# A nanobody against HapK, replacement by replacement

The surface that this nanobody covered on HapK, a REDY-like protein from Mycobacteriaceae, was mostly helical, with loops at its edge. It mixed acidic and basic side chains with a few small hydrophobic ones. All structures and binding changes described here were computed, and none was measured.

Target sequence: MPISAVNTFRLRSGVTAEQFERFSADLDRPTCLAFDVVLGFEVYLVDGADGASEATGDVTGASADVVEIMTVSSWPEWERVRDSSPELKPVVQRFDELVEPGSVATLLTRKTTLPQEI

Starting nanobody: QVQLQESGGGSVQAGGSLRLSCVASGSISDIRLVDWYRQAPGKQRELVAGIISSGSTMYGDFVKGRFTISRDNAKNTVYLQMDSLKPEDTAVYYCAAQLWGPPWTNDLYWGHGTQVTVSS

Folding the sequences together gives this model.
Amino acid sequence: MPISAVNTFRLRSGVTAEQFERFSADLDRPTCLAFDVVLGFEVYLVDGADGASEATGDVTGASADVVEIMTVSSWPEWERVRDSSPELKPVVQRFDELVEPGSVATLLTRKTTLPQEI
Amino acid sequence: QVQLQESGGGSVQAGGSLRLSCVASGSISDIRLVDWYRQAPGKQRELVAGIISSGSTMYGDFVKGRFTISRDNAKNTVYLQMDSLKPEDTAVYYCAAQLWGPPWTNDLYWGHGTQVTVSS
């Protein structure tokens, strides 16, 4: 059953959205999408939060700069691939240059399957 | 099982120097990244310096060239050289690391902290 991992995180001080977008386009997405278990990988830059519906409420220090959604056919298989694949080390090294440690939050989700009523 | 051990804290007069060490031990062979944080009483924990596996470094704005972070990969040890110390640098200093190896996580492993006291 496919799982969509929703990751949110902040960029390190001094890192621009353009720097992260280049990393995502040139290294992160191409490398991850090359694995058969990875069905999709979408990346979004956060432009702000809407009204009182802001989940973090405290946007001064707890807000996210990036939302990633990676869809995999099997989460356990992705974990095995991730942990055993040397081609992912350069990706992780660049990620560590750009992303504030401890800011990464992950939700494992599944797509709803009930049909819409007519 | 992974353990982090800080050392090198202590008391020094303003303008003095200290060198902190953080060593990772246990079943994990390599440090992926290390950040140093500090926390003074009544203050929030703040980033002092960080070094990642490629050797790239970063520093908090308050450091202003006074501190240098470095890494000895063969020993899984990270150093924080602190020069030109000021009374406002008085705090507990913590190392925090992410390690290579199974399982990979984004969680930080924290040391117990080492006290740095700078007297005027």

Residues are numbered sequentially along each chain, without an antibody numbering scheme.

In the starting model, the binder's Arg32 in CDR1 formed a salt bridge with the target's Asp96. CDR2 met the target's Gln93, Glu97 and Arg12, while Trp100 and Trp104 in CDR3 both lay against the target's Val92. Each candidate was made from the baseline, the best design up to that point, and compared with it.

## 1. L33R and M58Y

Following L33R and M58Y, the target was predicted to be bound less well than by the baseline. Leu33 in CDR1 had grazed the target's Asp96 and Pro101, and Met58 in CDR2 had rested against its Arg12. The candidate could not be placed reliably, so its new contacts were unknown. Either larger side chain might have crowded the interface, and both were dropped.

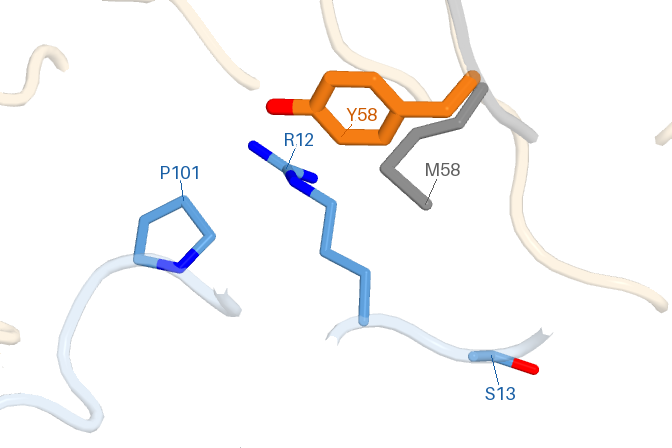
M58Y overlaid on the earlier pose near target Arg12, Ser13 and Pro101, with the old side chain gray, the new one orange and target residues blue. Dashes in these pictures mark polar contacts in a single prediction; the discussion ignores those that don't recur across predictions.

## 2. R32H

Variant R32H was predicted to lower affinity and was set aside. Arg32 had lain against the target's Val92 while pairing with Asp96, and with histidine no dependable binding pose emerged. Histidine is shorter and mostly uncharged at neutral pH, so it probably could not maintain the salt bridge.

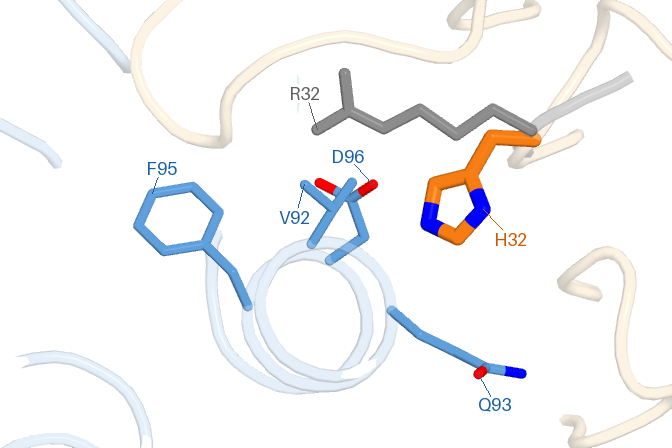
R32H with target Val92, Gln93, Phe95 and Asp96.

## 3. W104F and N106D

With W104F and N106D, both in CDR3, the binder's modelled hold on the target loosened. Trp104 had covered the target's Arg82 and Val92, and Asn106 had touched its Val104. The candidate's position was uncertain. Phenylalanine offers less surface than tryptophan, and aspartate would bring charge near a hydrophobic residue, but the two effects could not be separated. Neither replacement was kept.

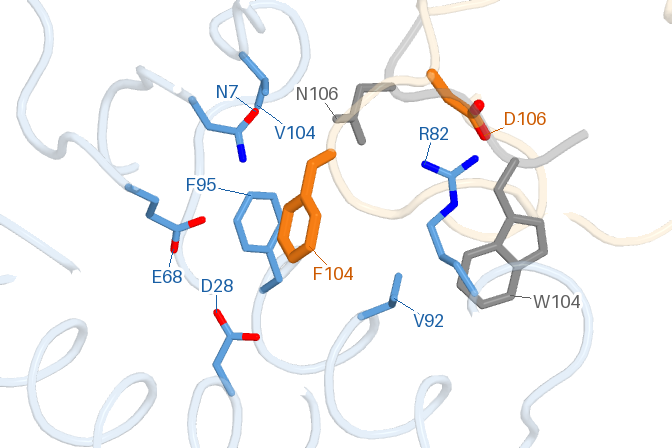
W104F and N106D overlaid on the earlier pose near target Arg82, Val92 and Val104.

## 4. S54W

S54W gave a worse binder in the prediction. Ser54 in CDR2 had only brushed the target's Gln93 and Glu97, and the tryptophan variant found no convincing pose. A bulky ring may have suited this polar spot poorly. The baseline stood.

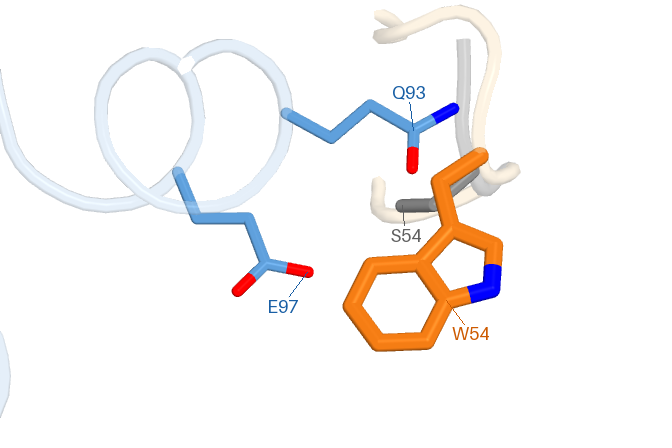
S54W overlaid on the earlier pose beside target Gln93 and Glu97.

## 5. S54N and P102R

Following S54N and P102R, the target was expected to be bound better than by the baseline. Asn54 settled against the target's Gln93, which serine had scarcely reached, and a modest polar amide plausibly suited that neighbour. In CDR3, neither Pro102 nor Arg102 made lasting contact with the target, although removing a proline can alter a loop's shape. The binder's pose also shifted, so neither replacement could take sole credit. Both entered the new baseline.

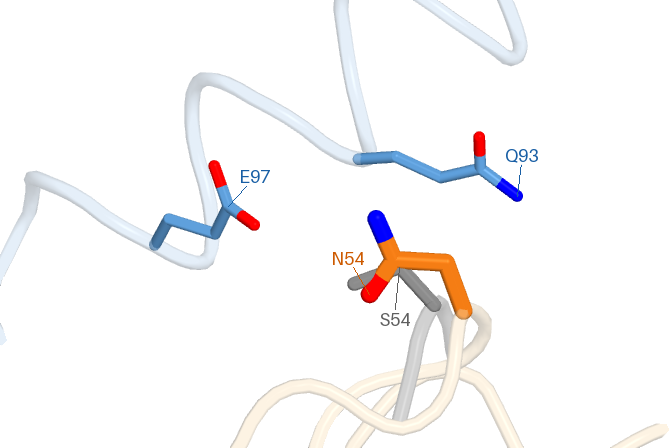
S54N beside target Gln93 and Glu97.

## 6. M58A

Variant M58A was computed to lower affinity sharply and was discarded. In the shifted pose, Met58 lay against both Arg12 and Glu97 of the target. With alanine, the model could not settle on a complex. Methionine's flexible chain can nestle along the hydrocarbon parts of charged residues, which a lone methyl group probably could not reach.

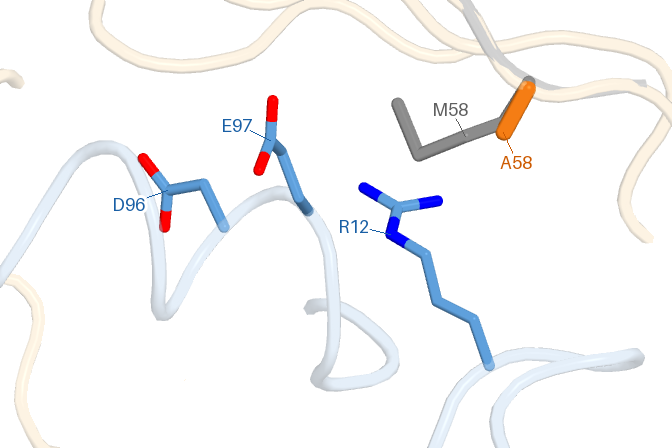
M58A overlaid on the earlier pose near target Arg12, Asp96 and Glu97.

## 7. W100F

With W100F, the predicted hold on the target loosened greatly. Trp100 in CDR3 had pressed against the target's Val92, whereas the phenylalanine variant had no trustworthy placement. An aromatic ring alone was apparently insufficient, perhaps because tryptophan's broader face covered more of the helix. Tryptophan stayed.

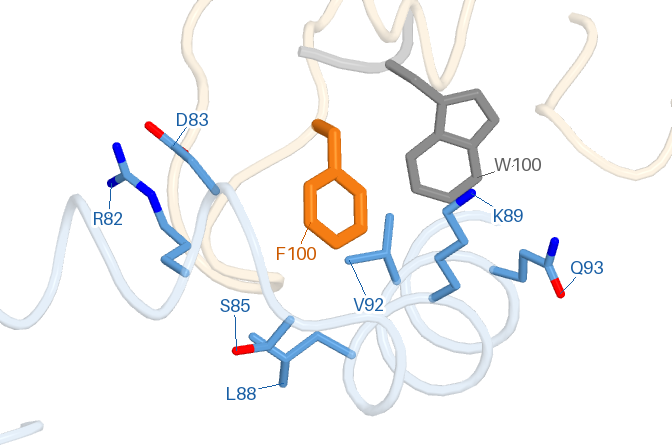
W100F with nearby target residues, including Lys89, Val92 and Gln93.

## 8. G101K and N106D

G101K with N106D made a much worse binder by prediction. In CDR3, Gly101 had been marginally in touch with the target's Asp83, and Asn106 with its Val104. Lysine might have been expected to pair with Asp83, but no reliable pose was obtained. N106D had now featured in two poorer candidates, never alone, so its share remained unclear. The pair was dropped.

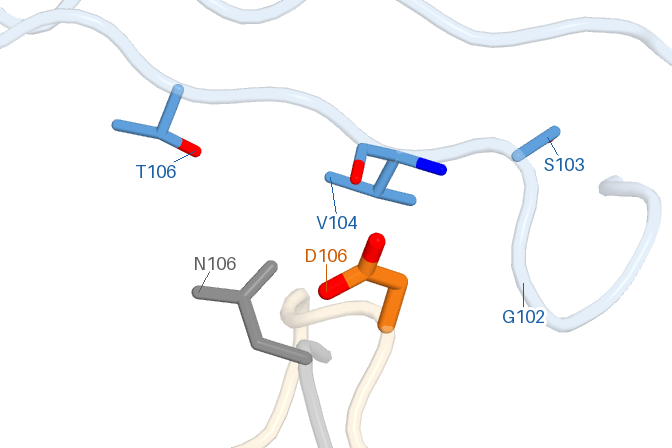
N106D near target Gly102, Ser103, Val104 and Thr106.

## 9. S56L and L108T

Following S56L and L108T, modelled binding fell far below that of the baseline. Ser56 in CDR2 had hydrogen-bonded to the target's Glu97, and Leu108 in CDR3 had leaned on the target's Pro101 and Gly102. The candidate's arrangement was unresolved. Leucine's side chain cannot donate a hydrogen bond, and threonine offers less hydrophobic surface, so either could have been responsible. Neither was retained.

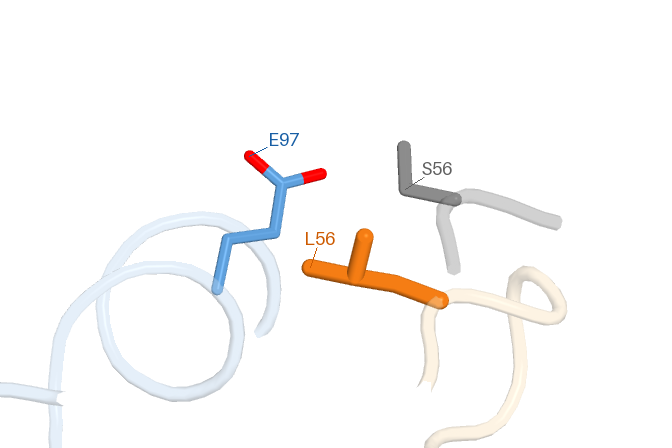
S56L beside target Glu97.

## 10. W100Q and N106T

The variant carrying W100Q and N106T was predicted to lose a great deal of affinity and was rejected. Trp100 had covered the target's Val92 and Asn106 had skimmed its Val104, but the candidate could not be positioned with confidence. Losing the large ring was a plausible cause, given W100F, though threonine might also have contributed.

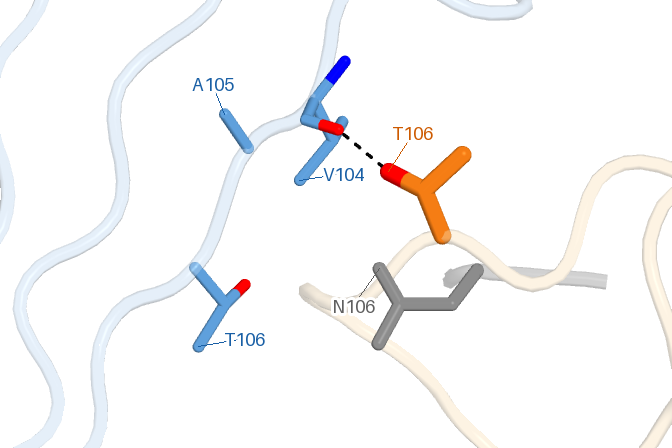
N106T near target Val104, Ala105 and Thr106.

## 11. N106M

With N106M, the computed hold weakened markedly. Asn106 had made only glancing contact with the target's Val104, yet replacing it alone left no credible pose. That contact did not explain so large a loss. Asparagine may have helped shape CDR3, a role that aspartate and threonine might also have filled poorly. It remained in the baseline.

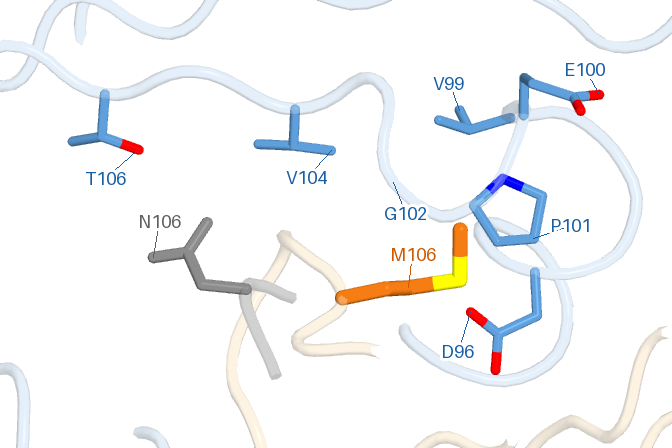
N106M overlaid on the earlier pose near target Pro101, Gly102 and Val104.

## 12. R102Y and L108R

R102Y with L108R yielded a far poorer predicted binder, and both were abandoned. Arg102 had no persistent partner on the target, while Leu108 had rested on the target's Pro101 and Gly102. New contacts could not be established. Both candidates that put a polar residue at position 108 had fared badly, suggesting a preference for hydrophobic contact, but each carried a second replacement.

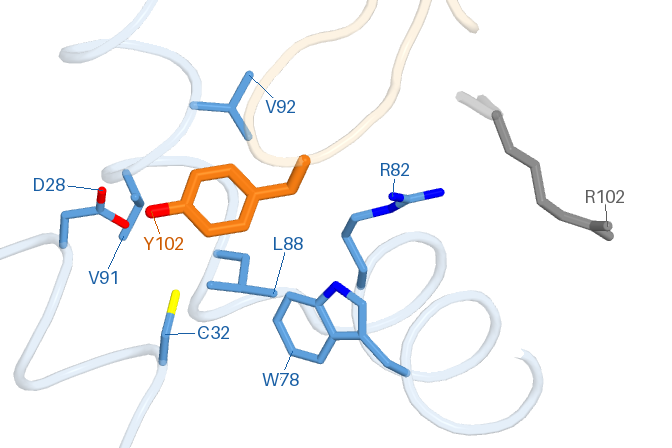
R102Y overlaid on the earlier pose near target residues including Trp78, Arg82 and Leu88.

## 13. T105R

Following T105R, the target was predicted to be bound about as well as by the baseline. Threonine and arginine at this CDR3 position both just grazed the target's Val104. The long, charged side chain probably had room without finding a useful partner. The baseline kept threonine.

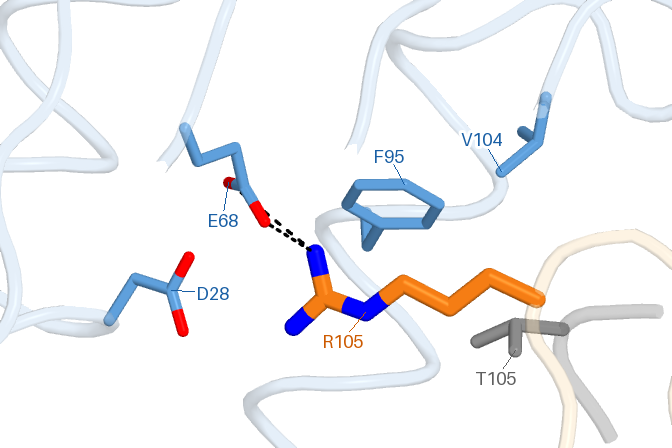
T105R with target Asp28, Glu68, Phe95 and Val104.

## 14. R32I

Variant R32I was modelled as strongly affinity-lowering. Arg32 had touched the target's Val92 and Asp96 and formed a salt bridge with the latter. Isoleucine might have suited the valine but had no charge to offer the aspartate, and no firm pose appeared. Together with R32H, this suggested that both reach and positive charge mattered. Arginine was retained.

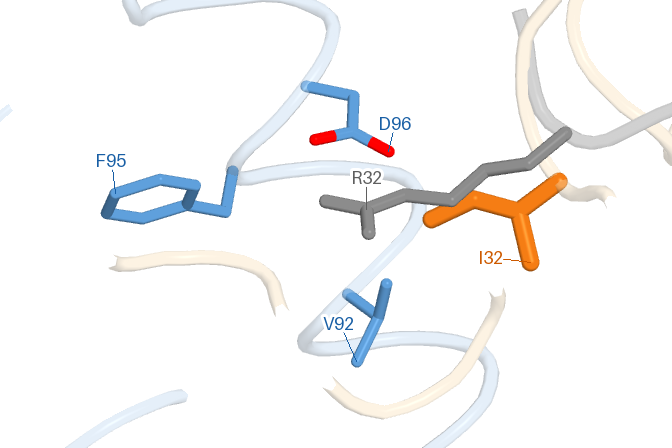
R32I with target Val92, Phe95 and Asp96.

## 15. S56H

With S56H, the predicted hold on the target tightened, and this candidate became the baseline. Like serine, histidine lay against the target's Glu97 and hydrogen-bonded to it. Elsewhere, the binder's Gln98 gained a contact with the target's Pro101. The ring may have preserved the polar interaction, as leucine could not, while seating the binder a little differently.

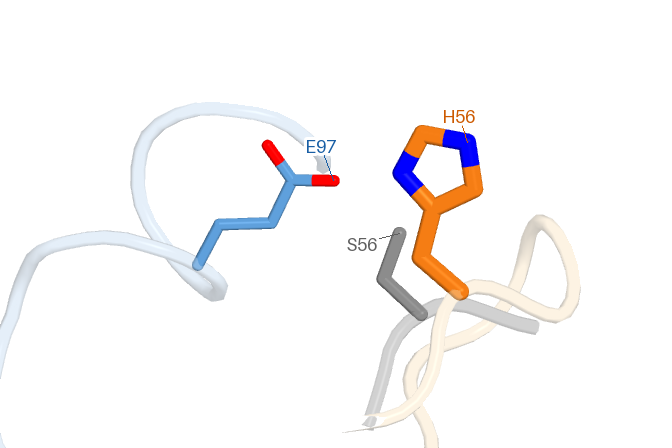
S56H beside target Glu97.

## 16. M58A

M58A, now alongside His56, again gave a much worse binder in the model and was discarded. Met58 had still bridged the target's Arg12 and Glu97, and with alanine the complex was again poorly defined. The neighbouring histidine apparently could not compensate for the missing side chain.

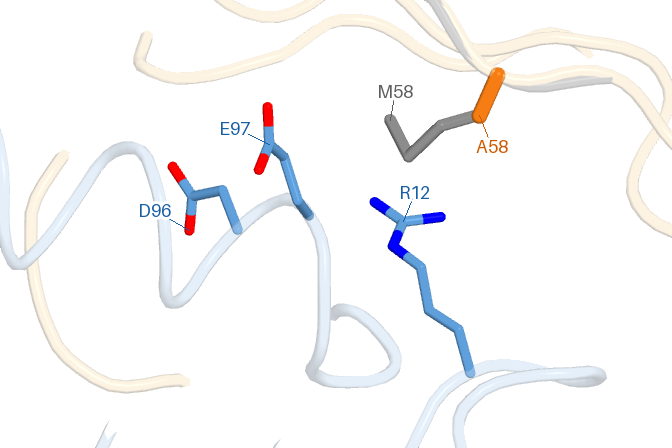
M58A overlaid on the earlier pose with target Arg12, Asp96 and Glu97.

## 17. G101E

Following G101E, the target was expected to be bound better than by the baseline, and the replacement was carried forward. Glycine's faint contact with the target's Asp83 disappeared, and glutamate found no consistent partner. The contacts therefore did not explain the gain. An effect on CDR3's shape was possible, although lysine here, combined with N106D, had fared badly.

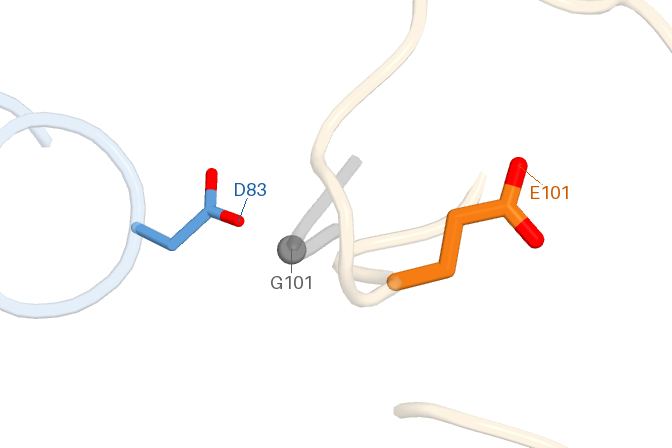
G101E near target Asp83.

## 18. M58Y

Variant M58Y was predicted to reduce affinity severely and was not kept. Methionine had rested against the target's Arg12 and Glu97, while tyrosine left the binder's placement in doubt. Since both a small side chain and a rigid aromatic one had lowered predicted binding, the site probably favored methionine's combination of length and flexibility.

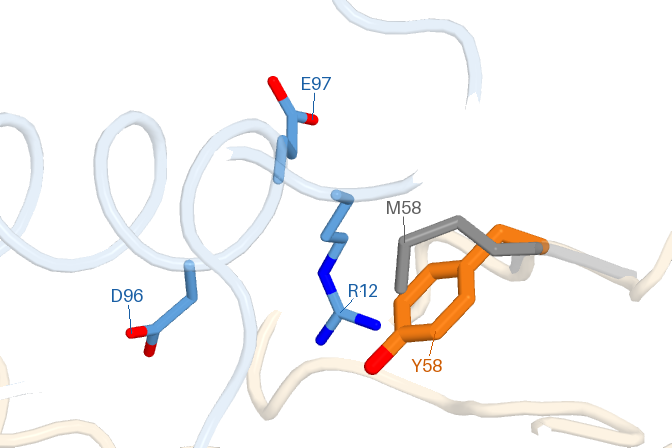
M58Y overlaid on the earlier pose near target Arg12, Asp96 and Glu97.

## What HapK wanted from a binder

The best design was candidate 17, carrying S54N, S56H, G101E and P102R. It was predicted to bind far better than the starting nanobody, although its modelled interface was only moderately certain.

Final nanobody: QVQLQESGGGSVQAGGSLRLSCVASGSISDIRLVDWYRQAPGKQRELVAGIISNGHTMYGDFVKGRFTISRDNAKNTVYLQMDSLKPEDTAVYYCAAQLWERPWTNDLYWGHGTQVTVSS

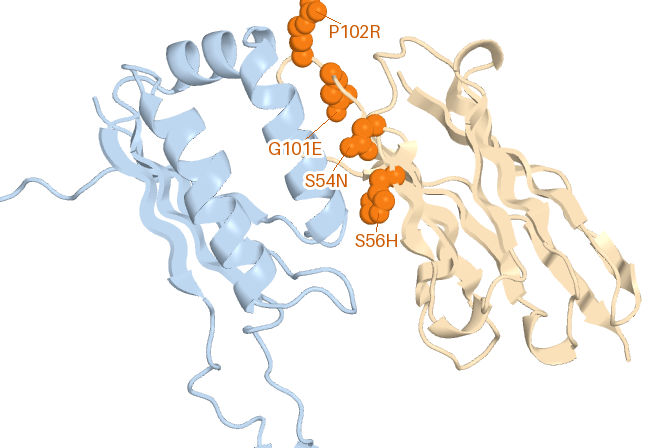
The final complex, with the target pale blue, the binder pale orange and side chains that differ from the start as orange spheres.

The predictions favored a long, positive side chain at binder position 32 for the target's Asp96, a broad tryptophan at 100 against Lys89 and Val92, and a flexible methionine at 58 against Arg12 and Glu97. Along the target's Gln93 and Glu97 they favored polar side chains, with Ser53 and His56 forming hydrogen bonds and Asn54 adding contact.

The final model also paired the binder's Asp35 with the target's Arg12, placed Trp104 against Arg82 and Val92 with a backbone hydrogen bond to Asp83, and set Leu108 against Pro101 and Gly102. None of these three binder residues was replaced alone, so their individual importance was less certain.

The predictions argued against removing the charge at binder position 32, shrinking Trp100, exchanging Met58 for alanine or tyrosine, and putting tryptophan at 54. They also favored keeping Asn106 and adopting Glu101, which showed that CDR3 residues with little or no target contact could still matter.